# Substitutions in a minibinder against a Methylobacteriaceae protein

The target is a protein of unassigned function from Methylobacteriaceae.

Target sequence: MIQENAASLMPTLRGRHLYADQGVRVGRVREVRVGQDGTTLLAIVARRRLLGGGEIGIPVSTLSQVGPVLTMRGTRDTIRAIPPL

Starting binder sequence: MKQILELNVAGTTYTIPFDKKSEKELFGYLVNMLKAKFGDDLEKARAEAKKLVAENEESEYDDLYVDLVEFWDIVIEKDAAEAAAQ

Computed backbone of the complex, before any changes:
Amino acid sequence: MIQENAASLMPTLRGRHLYADQGVRVGRVREVRVGQDGTTLLAIVARRRLLGGGEIGIPVSTLSQVGPVLTMRGTRDTIRAIPPL
Amino acid sequence: MKQILELNVAGTTYTIPFDKKSEKELFGYLVNMLKAKFGDDLEKARAEAKKLVAENEESEYDDLYVDLVEFWDIVIEKDAAEAAAQ
């Protein structure tokens, strides 16, 4: 099993659009970064304007790929509520 | 400083804050262009917005076109809700 890190995940995730529940497009993944705890890998997502804008950090471990689509759990309201970085 | 865009579509006024003037100006232009082209045909305006998403996937403003589609979804939903309340 190849151990994942930010550098190895960046080409796979960077530039991809992230979707939430009900097909809501959250935004575009800009990079993968190690979080403030030094161990959590975060997908840094440029959140869409109508969902509040800014950049948000989504733990890579909570992302799923369903077929060709990169997804996370969440509604419009929960996405809007995520504090920006 | 927030840049505030106020839009009237299908009888309802929407207020949208933007962080950048360039984004506010482009979004306002696109909404007004769709209003001018399609008028009361909200579904055709939405379909054109979806086409713009596909045509602008490499633009630095690509997510703004997705916001345009979602904006039209909000307009359509609001318009339908108002019709049902009558």
């Amino acid at each position: 099993m190849i151990q994942e890190n930010a550098a190895s995940l960046m080409p796979t995730l960077r530039g991809r659009h992230l979707y939430a529940d009900q097909g809501v497009r959250v935004g575009r993944v800009r990079e993968v970064r190690v979080g403030q705890d030094g161990t959590t890998l975060l997908a840094i997502v440029a959140r869409r304007r109508l969902l509040g804008g800014g950049e948000i950090g989504i733990p890579v471990s909570t992302l799923s790929q369903v077929g060709p689509v990169l997804t996370m759990r969440g509604t419009r309201d929960t996405i809007r509520a995520i504090p920006p970085l | 400083m927030k840049q505030i865009l106020e839009l009237n579509v299908a009888g309802t006024t929407y207020t949208i804050p933007f962080d950048k003037k360039s984004e506010k100006e482009l979004f306002g232009y696109l909404v007004n262009m769709l209003k001018a082209k399609f008028g009361d045909d909200l579904e055709k305006a939405r379909a054109e917005a979806k086409k713009l998403v596909a045509e602008n996937e490499e633009s630095e403003y690509d997510d703004l076109y997705v916001d345009l589609v979602e904006f039209w979804d909000i307009v359509i939903e609001k318009d339908a809700a108002e019709a049902a309340a009558q």

However plausible, the structures and binding effects described here are computed predictions, not measurements.

## D63L and E70F

The effect of D63L and E70F on the starting binder is to lower its predicted affinity. Both substitutions replace an acidic side chain on the binder's third helix with a hydrophobic one. Neither the starting design nor the mutant can be placed reliably on the target, so contacts cannot explain the decline, and neither substitution can be singled out.

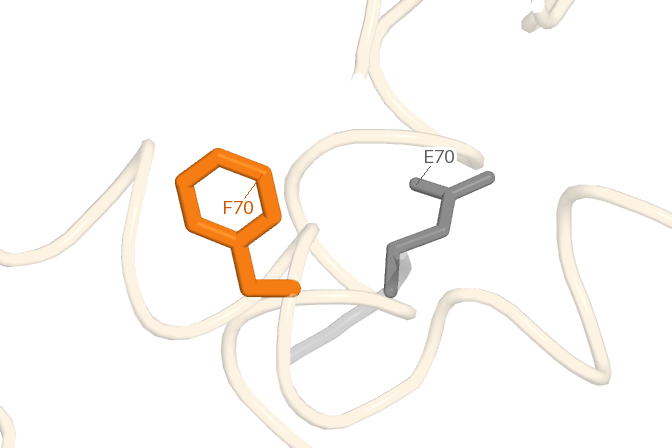
E70F is shown with the old binder laid onto the new pose, the old side chain in gray and the new in orange; target residues, blue in close-ups, are too distant to appear here. These views use one predicted model apiece and draw its polar contacts as dashes; the text goes by what most predictions agree on, which may be fewer bonds.

## D63W and D67M

In the calculations, D63W with D67M is predicted to weaken binding relative to the starting design. Two aspartates of helix 3 give way to a bulky aromatic residue and a flexible nonpolar one. Such side chains generally help when they have a complementary surface to bury against, but the binder still has no well-defined position on the target.

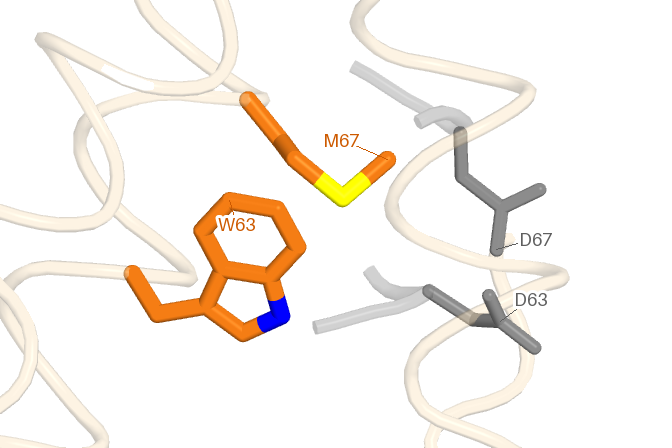
D63W and D67M are shown with the old binder laid onto the new pose and no target residue near enough to draw.

## I16R

For I16R, the prediction is reduced binding. The substitution puts a long, positively charged side chain in place of a branched hydrophobic one on the binder's second strand. The binding mode is uncertain with either residue, which leaves the cause open.

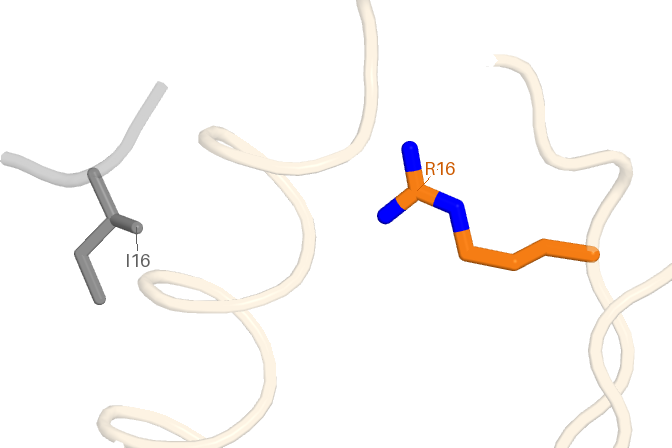
I16R is shown with the old binder superimposed on the new pose, out of range of any target residue.

## D63Y

With D63Y, the binder is expected to hold the target more loosely than the starting design does. This mutant changes position 63 of helix 3 alone, exchanging a small carboxylate for a neutral aromatic ring. Together with the leucine and tryptophan mutants, it suggests that aspartate is useful here, although there are no dependable contacts to support that inference.

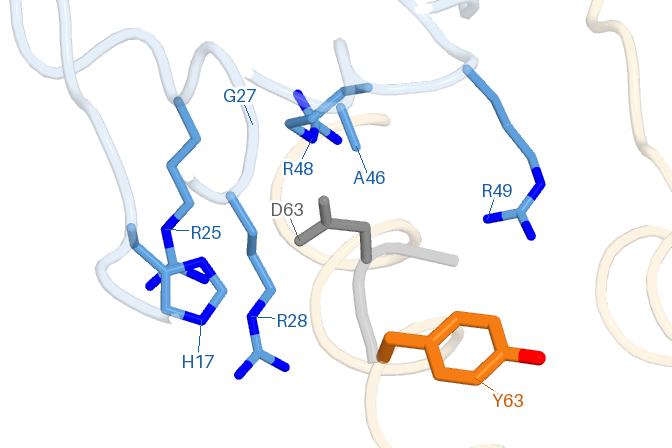
D63Y is shown with target residues H17, R25, G27, R28, A46, R48 and R49.

## D62H and I74V

D62H and I74V yield a binder predicted to grip the target less firmly than the starting design. Helix 3 loses a negative charge at one position and a little hydrophobic bulk at the other. The complex remains poorly defined, and the two effects cannot be separated.

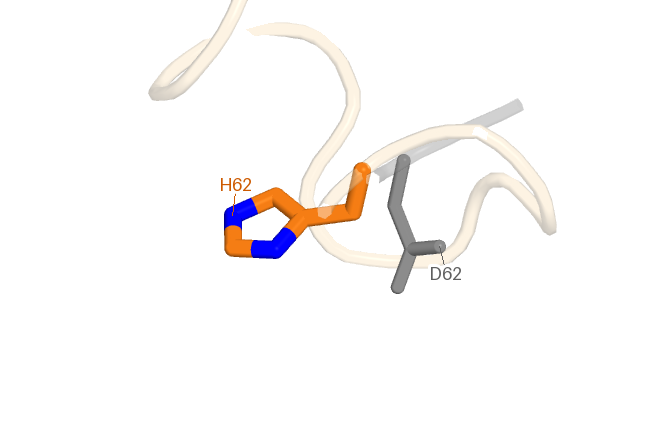
D62H is shown with the old binder laid onto the new pose; no target residue lies close enough to include.

## T12N and E57Y

Introducing T12N and E57Y lowers the computed affinity. The first exchanges one small polar residue for another on the binder's second strand, and the second replaces a glutamate in a binder loop with tyrosine. No trustworthy arrangement of the two proteins is available to account for the result.

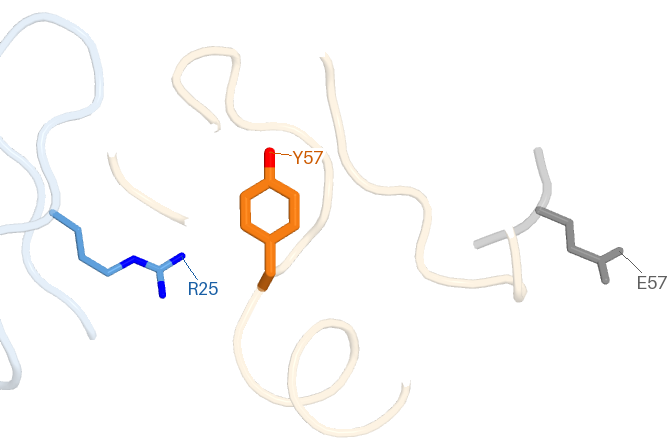
E57Y is shown beside target R25, with the old binder laid onto the new pose.

## I16T

The calculations predict that I16T weakens binding. Threonine keeps the branched shape that suits a strand, but it is smaller and more polar than isoleucine. Since arginine also fares worse here, binder position 16 may prefer a hydrophobic side chain, though the placement on the target is again too uncertain to show why.

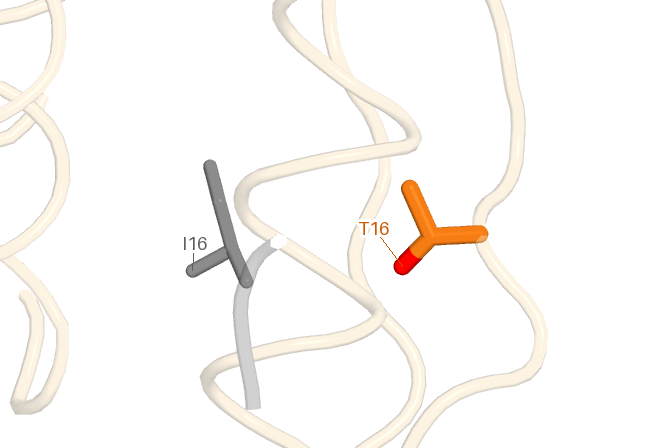
I16T is shown with the old binder superimposed on the new pose and no target residue within drawing distance.

## D67G

The predicted outcome for D67G is a reduction in binding. Glycine removes a carboxylate from helix 3 and also tends to destabilize helices. Either could matter, but neither version of the binder docks convincingly. The starting sequence remains the best design so far.

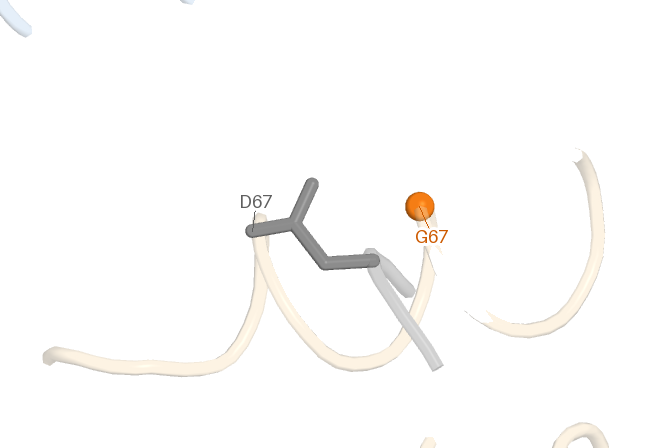
D67G is shown with the old binder laid onto the new pose, without any nearby target residue.

## K24A

With K24A, the binder is predicted to bind far more tightly than the starting design, and it now adopts a well-defined position on the target. A24 lies on the binder's first helix and makes no persistent contact with the target, so its own contacts do not explain the gain.

One possibility is that removing a lysine eases the approach to an arginine-rich surface. Another is that alanine, which favors helices, steadies the binder's fold. K24A is carried forward, and this mutant becomes the best design so far.

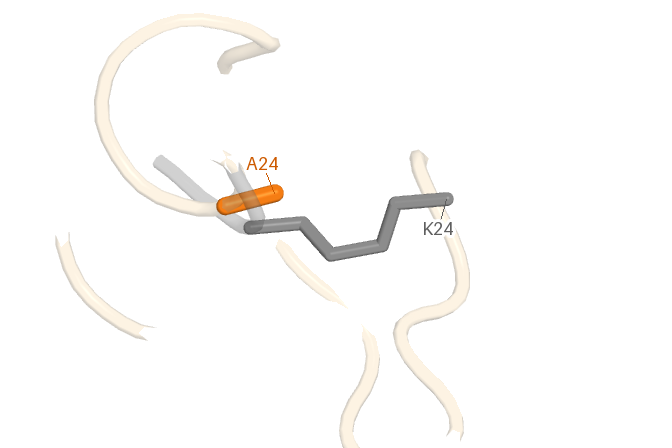
K24A is shown with no target residue close enough to be drawn.

## D67N

D67N yields a binder expected to grip the target far less firmly than the K24A design. In that design, D67 on helix 3 rests against target R48, R49 and L50. It forms a salt bridge with R48 and hydrogen bonds to the backbone of R49 and L50. With asparagine, the binder no longer has a reliable placement.

Asparagine is nearly the same size as aspartate but is neutral, so the charge is probably what matters. That reading also fits the earlier loss with glycine. D67 is retained.

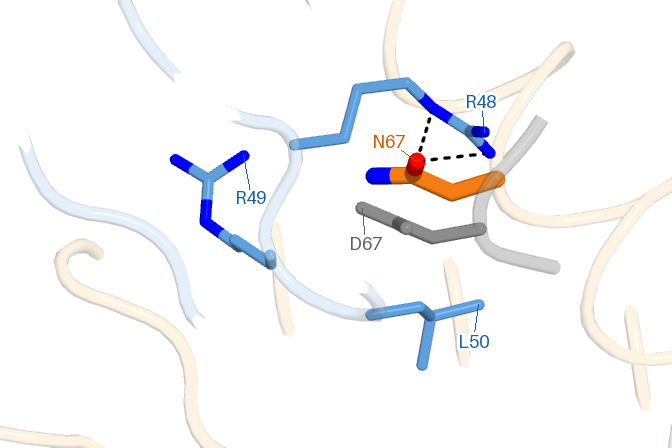
D67N is shown with target R48, R49 and L50.

## P17T and E70D

Together, P17T and E70D raise the predicted affinity greatly over the K24A design. On the binder's second strand, the backbone of P17 forms a hydrogen bond to target R49, whereas T17 only grazes that residue. On helix 3, E70 forms salt bridges with target R48, R76 and R80 and lies against L50. The shorter D70 pairs with target R25 and R48.

The binder also shifts on the target. Binder E23 gains a salt bridge with target R49, and binder D63 gains a salt bridge and a backbone hydrogen bond with target R48. The salt bridge from binder D19 to target R49 is lost, as is the hydrogen bond from binder D62 to target H17. Binder K2 no longer sits near the like charge of target R49.

The new arrangement plausibly matches the binder's acids to the target's arginines better while relieving a repulsion, but the credit cannot be assigned to either substitution alone. Both join K24A in the best design so far.

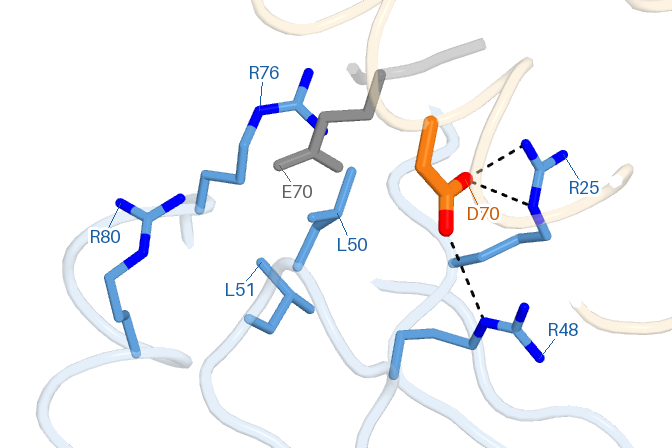
E70D is shown with target R25, R48, L50, L51, R76 and R80.

## D73E

In the calculations, D73E is predicted to strengthen binding relative to the best design so far. D73, on helix 3, forms a salt bridge with R25 on a strand of the target. E73 keeps that pairing and also reaches R76 on a target helix, while binder V66 loses its contact with R25.

Glutamate carries the same charge on a side chain one methylene longer, and the added reach appears to outweigh the lost packing. D73E is carried forward with K24A, P17T and E70D.

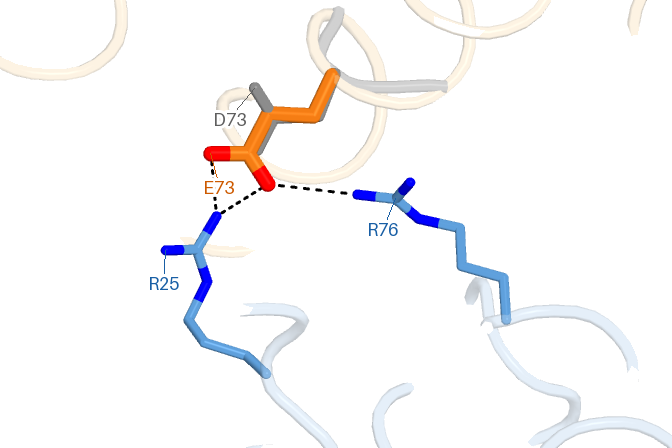
D73E is shown with target R25 and R76.

## D70A

For D70A, the prediction is a large reduction in binding. In the best design so far, binder D70 forms salt bridges with target R25 and R48. Alanine cannot make these interactions, and the mutant's position on the target becomes uncertain.

Because alanine is well suited to a helix, the missing carboxylate is a likelier cause than damage to the fold. Both glutamate and aspartate engage arginines from this position, and the earlier mutant containing E70F also fares poorly, albeit with a second substitution present. D70 stays.

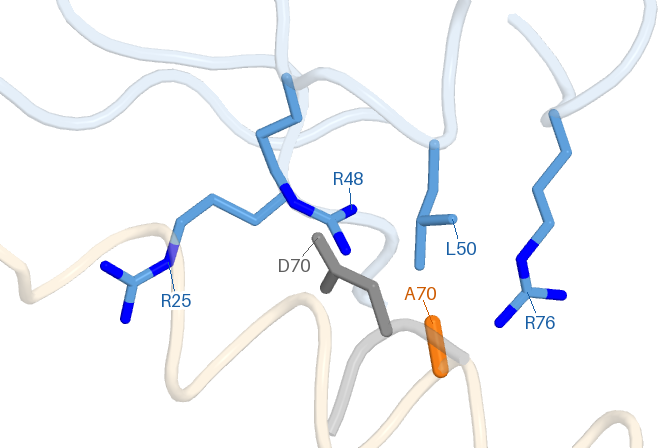
D70A is shown with target R25, R48, L50 and R76.

## I74K

With I74K, the binder is expected to hold the target far more loosely than the best design so far. I74, on helix 3, nestles against target L50 and R76, whereas the lysine mutant has no clear binding mode.

Lysine probably both disrupts nonpolar packing and brings a positive charge close to an arginine. A preference for a substantial hydrophobic residue here would also be compatible with the earlier I74V result, although D62H accompanies that change. Isoleucine is kept.

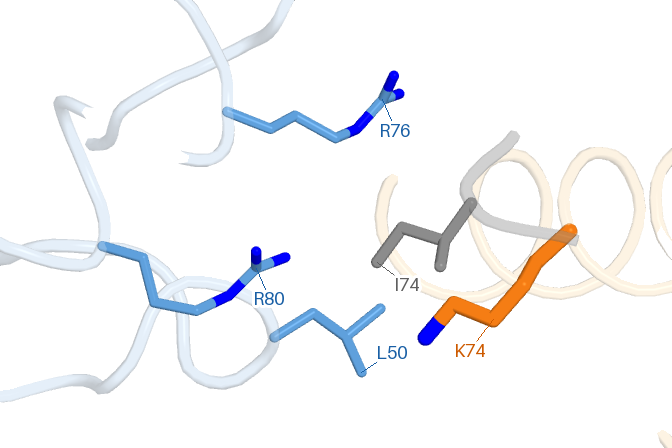
I74K is shown with target L50, R76 and R80.

## V66Q and E73D

V66Q and E73D yield a binder whose modelled grip is far weaker than that of the best design so far. Both lie on helix 3. V66 rests against target R48, and Q66 keeps that contact while adding packing and a hydrogen bond with target R25. Shortening E73 to aspartate removes its salt bridges with target R25 and R76, leaving only a glancing contact with R76. Binder D70 gains contact with target L50 but loses its own salt bridge to R25.

Some loss is expected from reversing D73E. However, D70 and D73 both pair with R25 in the earlier design that has valine at position 66, which suggests that glutamine competes with them for this arginine. A neutral hydrogen bond would be poor compensation for those charge pairs. Neither substitution is kept.

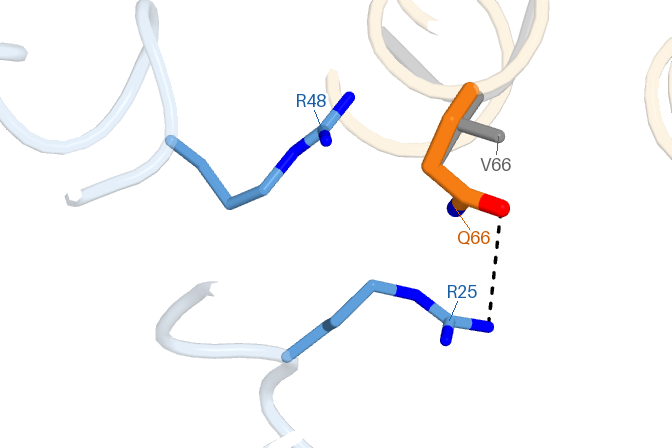
V66Q is shown with target R25 and R48.

## D63I

The effect of D63I is to lower predicted affinity sharply from the best design so far. D63, on helix 3, holds R48 in a target loop through a salt bridge and a backbone hydrogen bond. With isoleucine, the complex can no longer be modelled with confidence. The loss of the charge pair is a likely cause, although the branched side chain might also fit poorly.

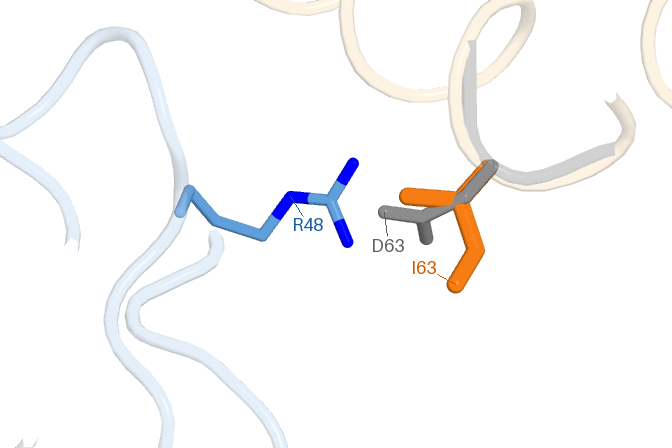
D63I is shown beside target R48, with the mutant laid onto the earlier design's pose.

## D63M

The calculations predict that D63M greatly weakens binding relative to the best design so far. Methionine cannot reproduce the salt bridge between binder D63 and target R48, and the binder again lacks a settled position.

Since methionine is flexible, unbranched and comfortable in helices, branching alone is unlikely to explain the isoleucine result. A need for the carboxylate is the simpler inference, and it agrees with the leucine, tryptophan and tyrosine mutants of the starting design. D63 is retained.

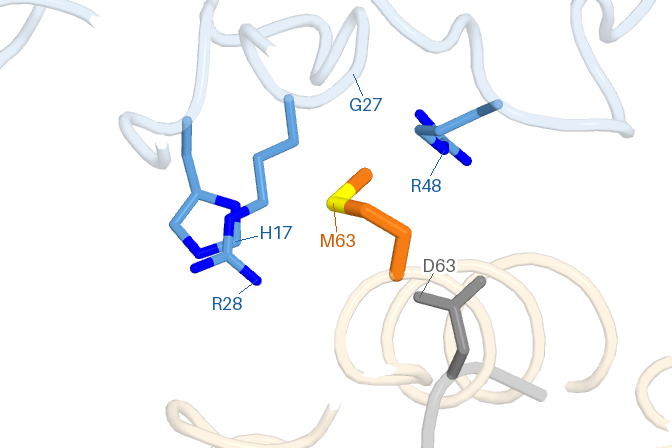
D63M is shown with target H17, G27, R28 and R48.

## The design with P17T, K24A, E70D and D73E

The best design overall carries P17T, K24A, E70D and D73E. It is predicted to bind far better than the starting design, and its interface is modelled with confidence.

Final binder sequence: MKQILELNVAGTTYTITFDKKSEAELFGYLVNMLKAKFGDDLEKARAEAKKLVAENEESEYDDLYVDLVDFWEIVIEKDAAEAAAQ

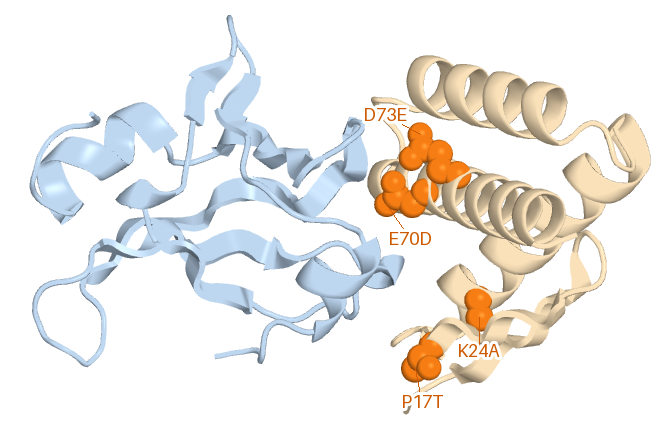
The whole final complex is shown with the target in pale blue, the binder in pale orange and the side chains that differ from the start as orange spheres.

The predictions favor a binder that presents an acidic helical face to the target's arginines. Along binder helix 3, D63 pairs with target R48, D67 with R48 and R49, D70 with R25 and R48, E73 with R25 and R76, and E77 with R76. Binder E23 adds a salt bridge to R49 from helix 1. Length appears to matter as well as charge: glutamate is preferred at position 73, while the support for aspartate over glutamate at position 70 comes only in combination with P17T.

Nonpolar packing complements these charges. Binder I16, F71 and I74 gather around target L50, and I74 also touches R76. Binder F18 lies against target R49, and binder V66 against target R48. The roles of F18, E23, F71 and E77 rest on the modelled structure alone, since none is substituted.

The predictions argue against neutralizing binder positions 63, 67 or 70, placing polar or positive side chains at 16, introducing a positive charge at 74, or combining glutamine at 66 with a shorter acid at 73. They also favor alanine over lysine at position 24, which shows that a residue with no lasting target contact can still have a large effect on predicted binding.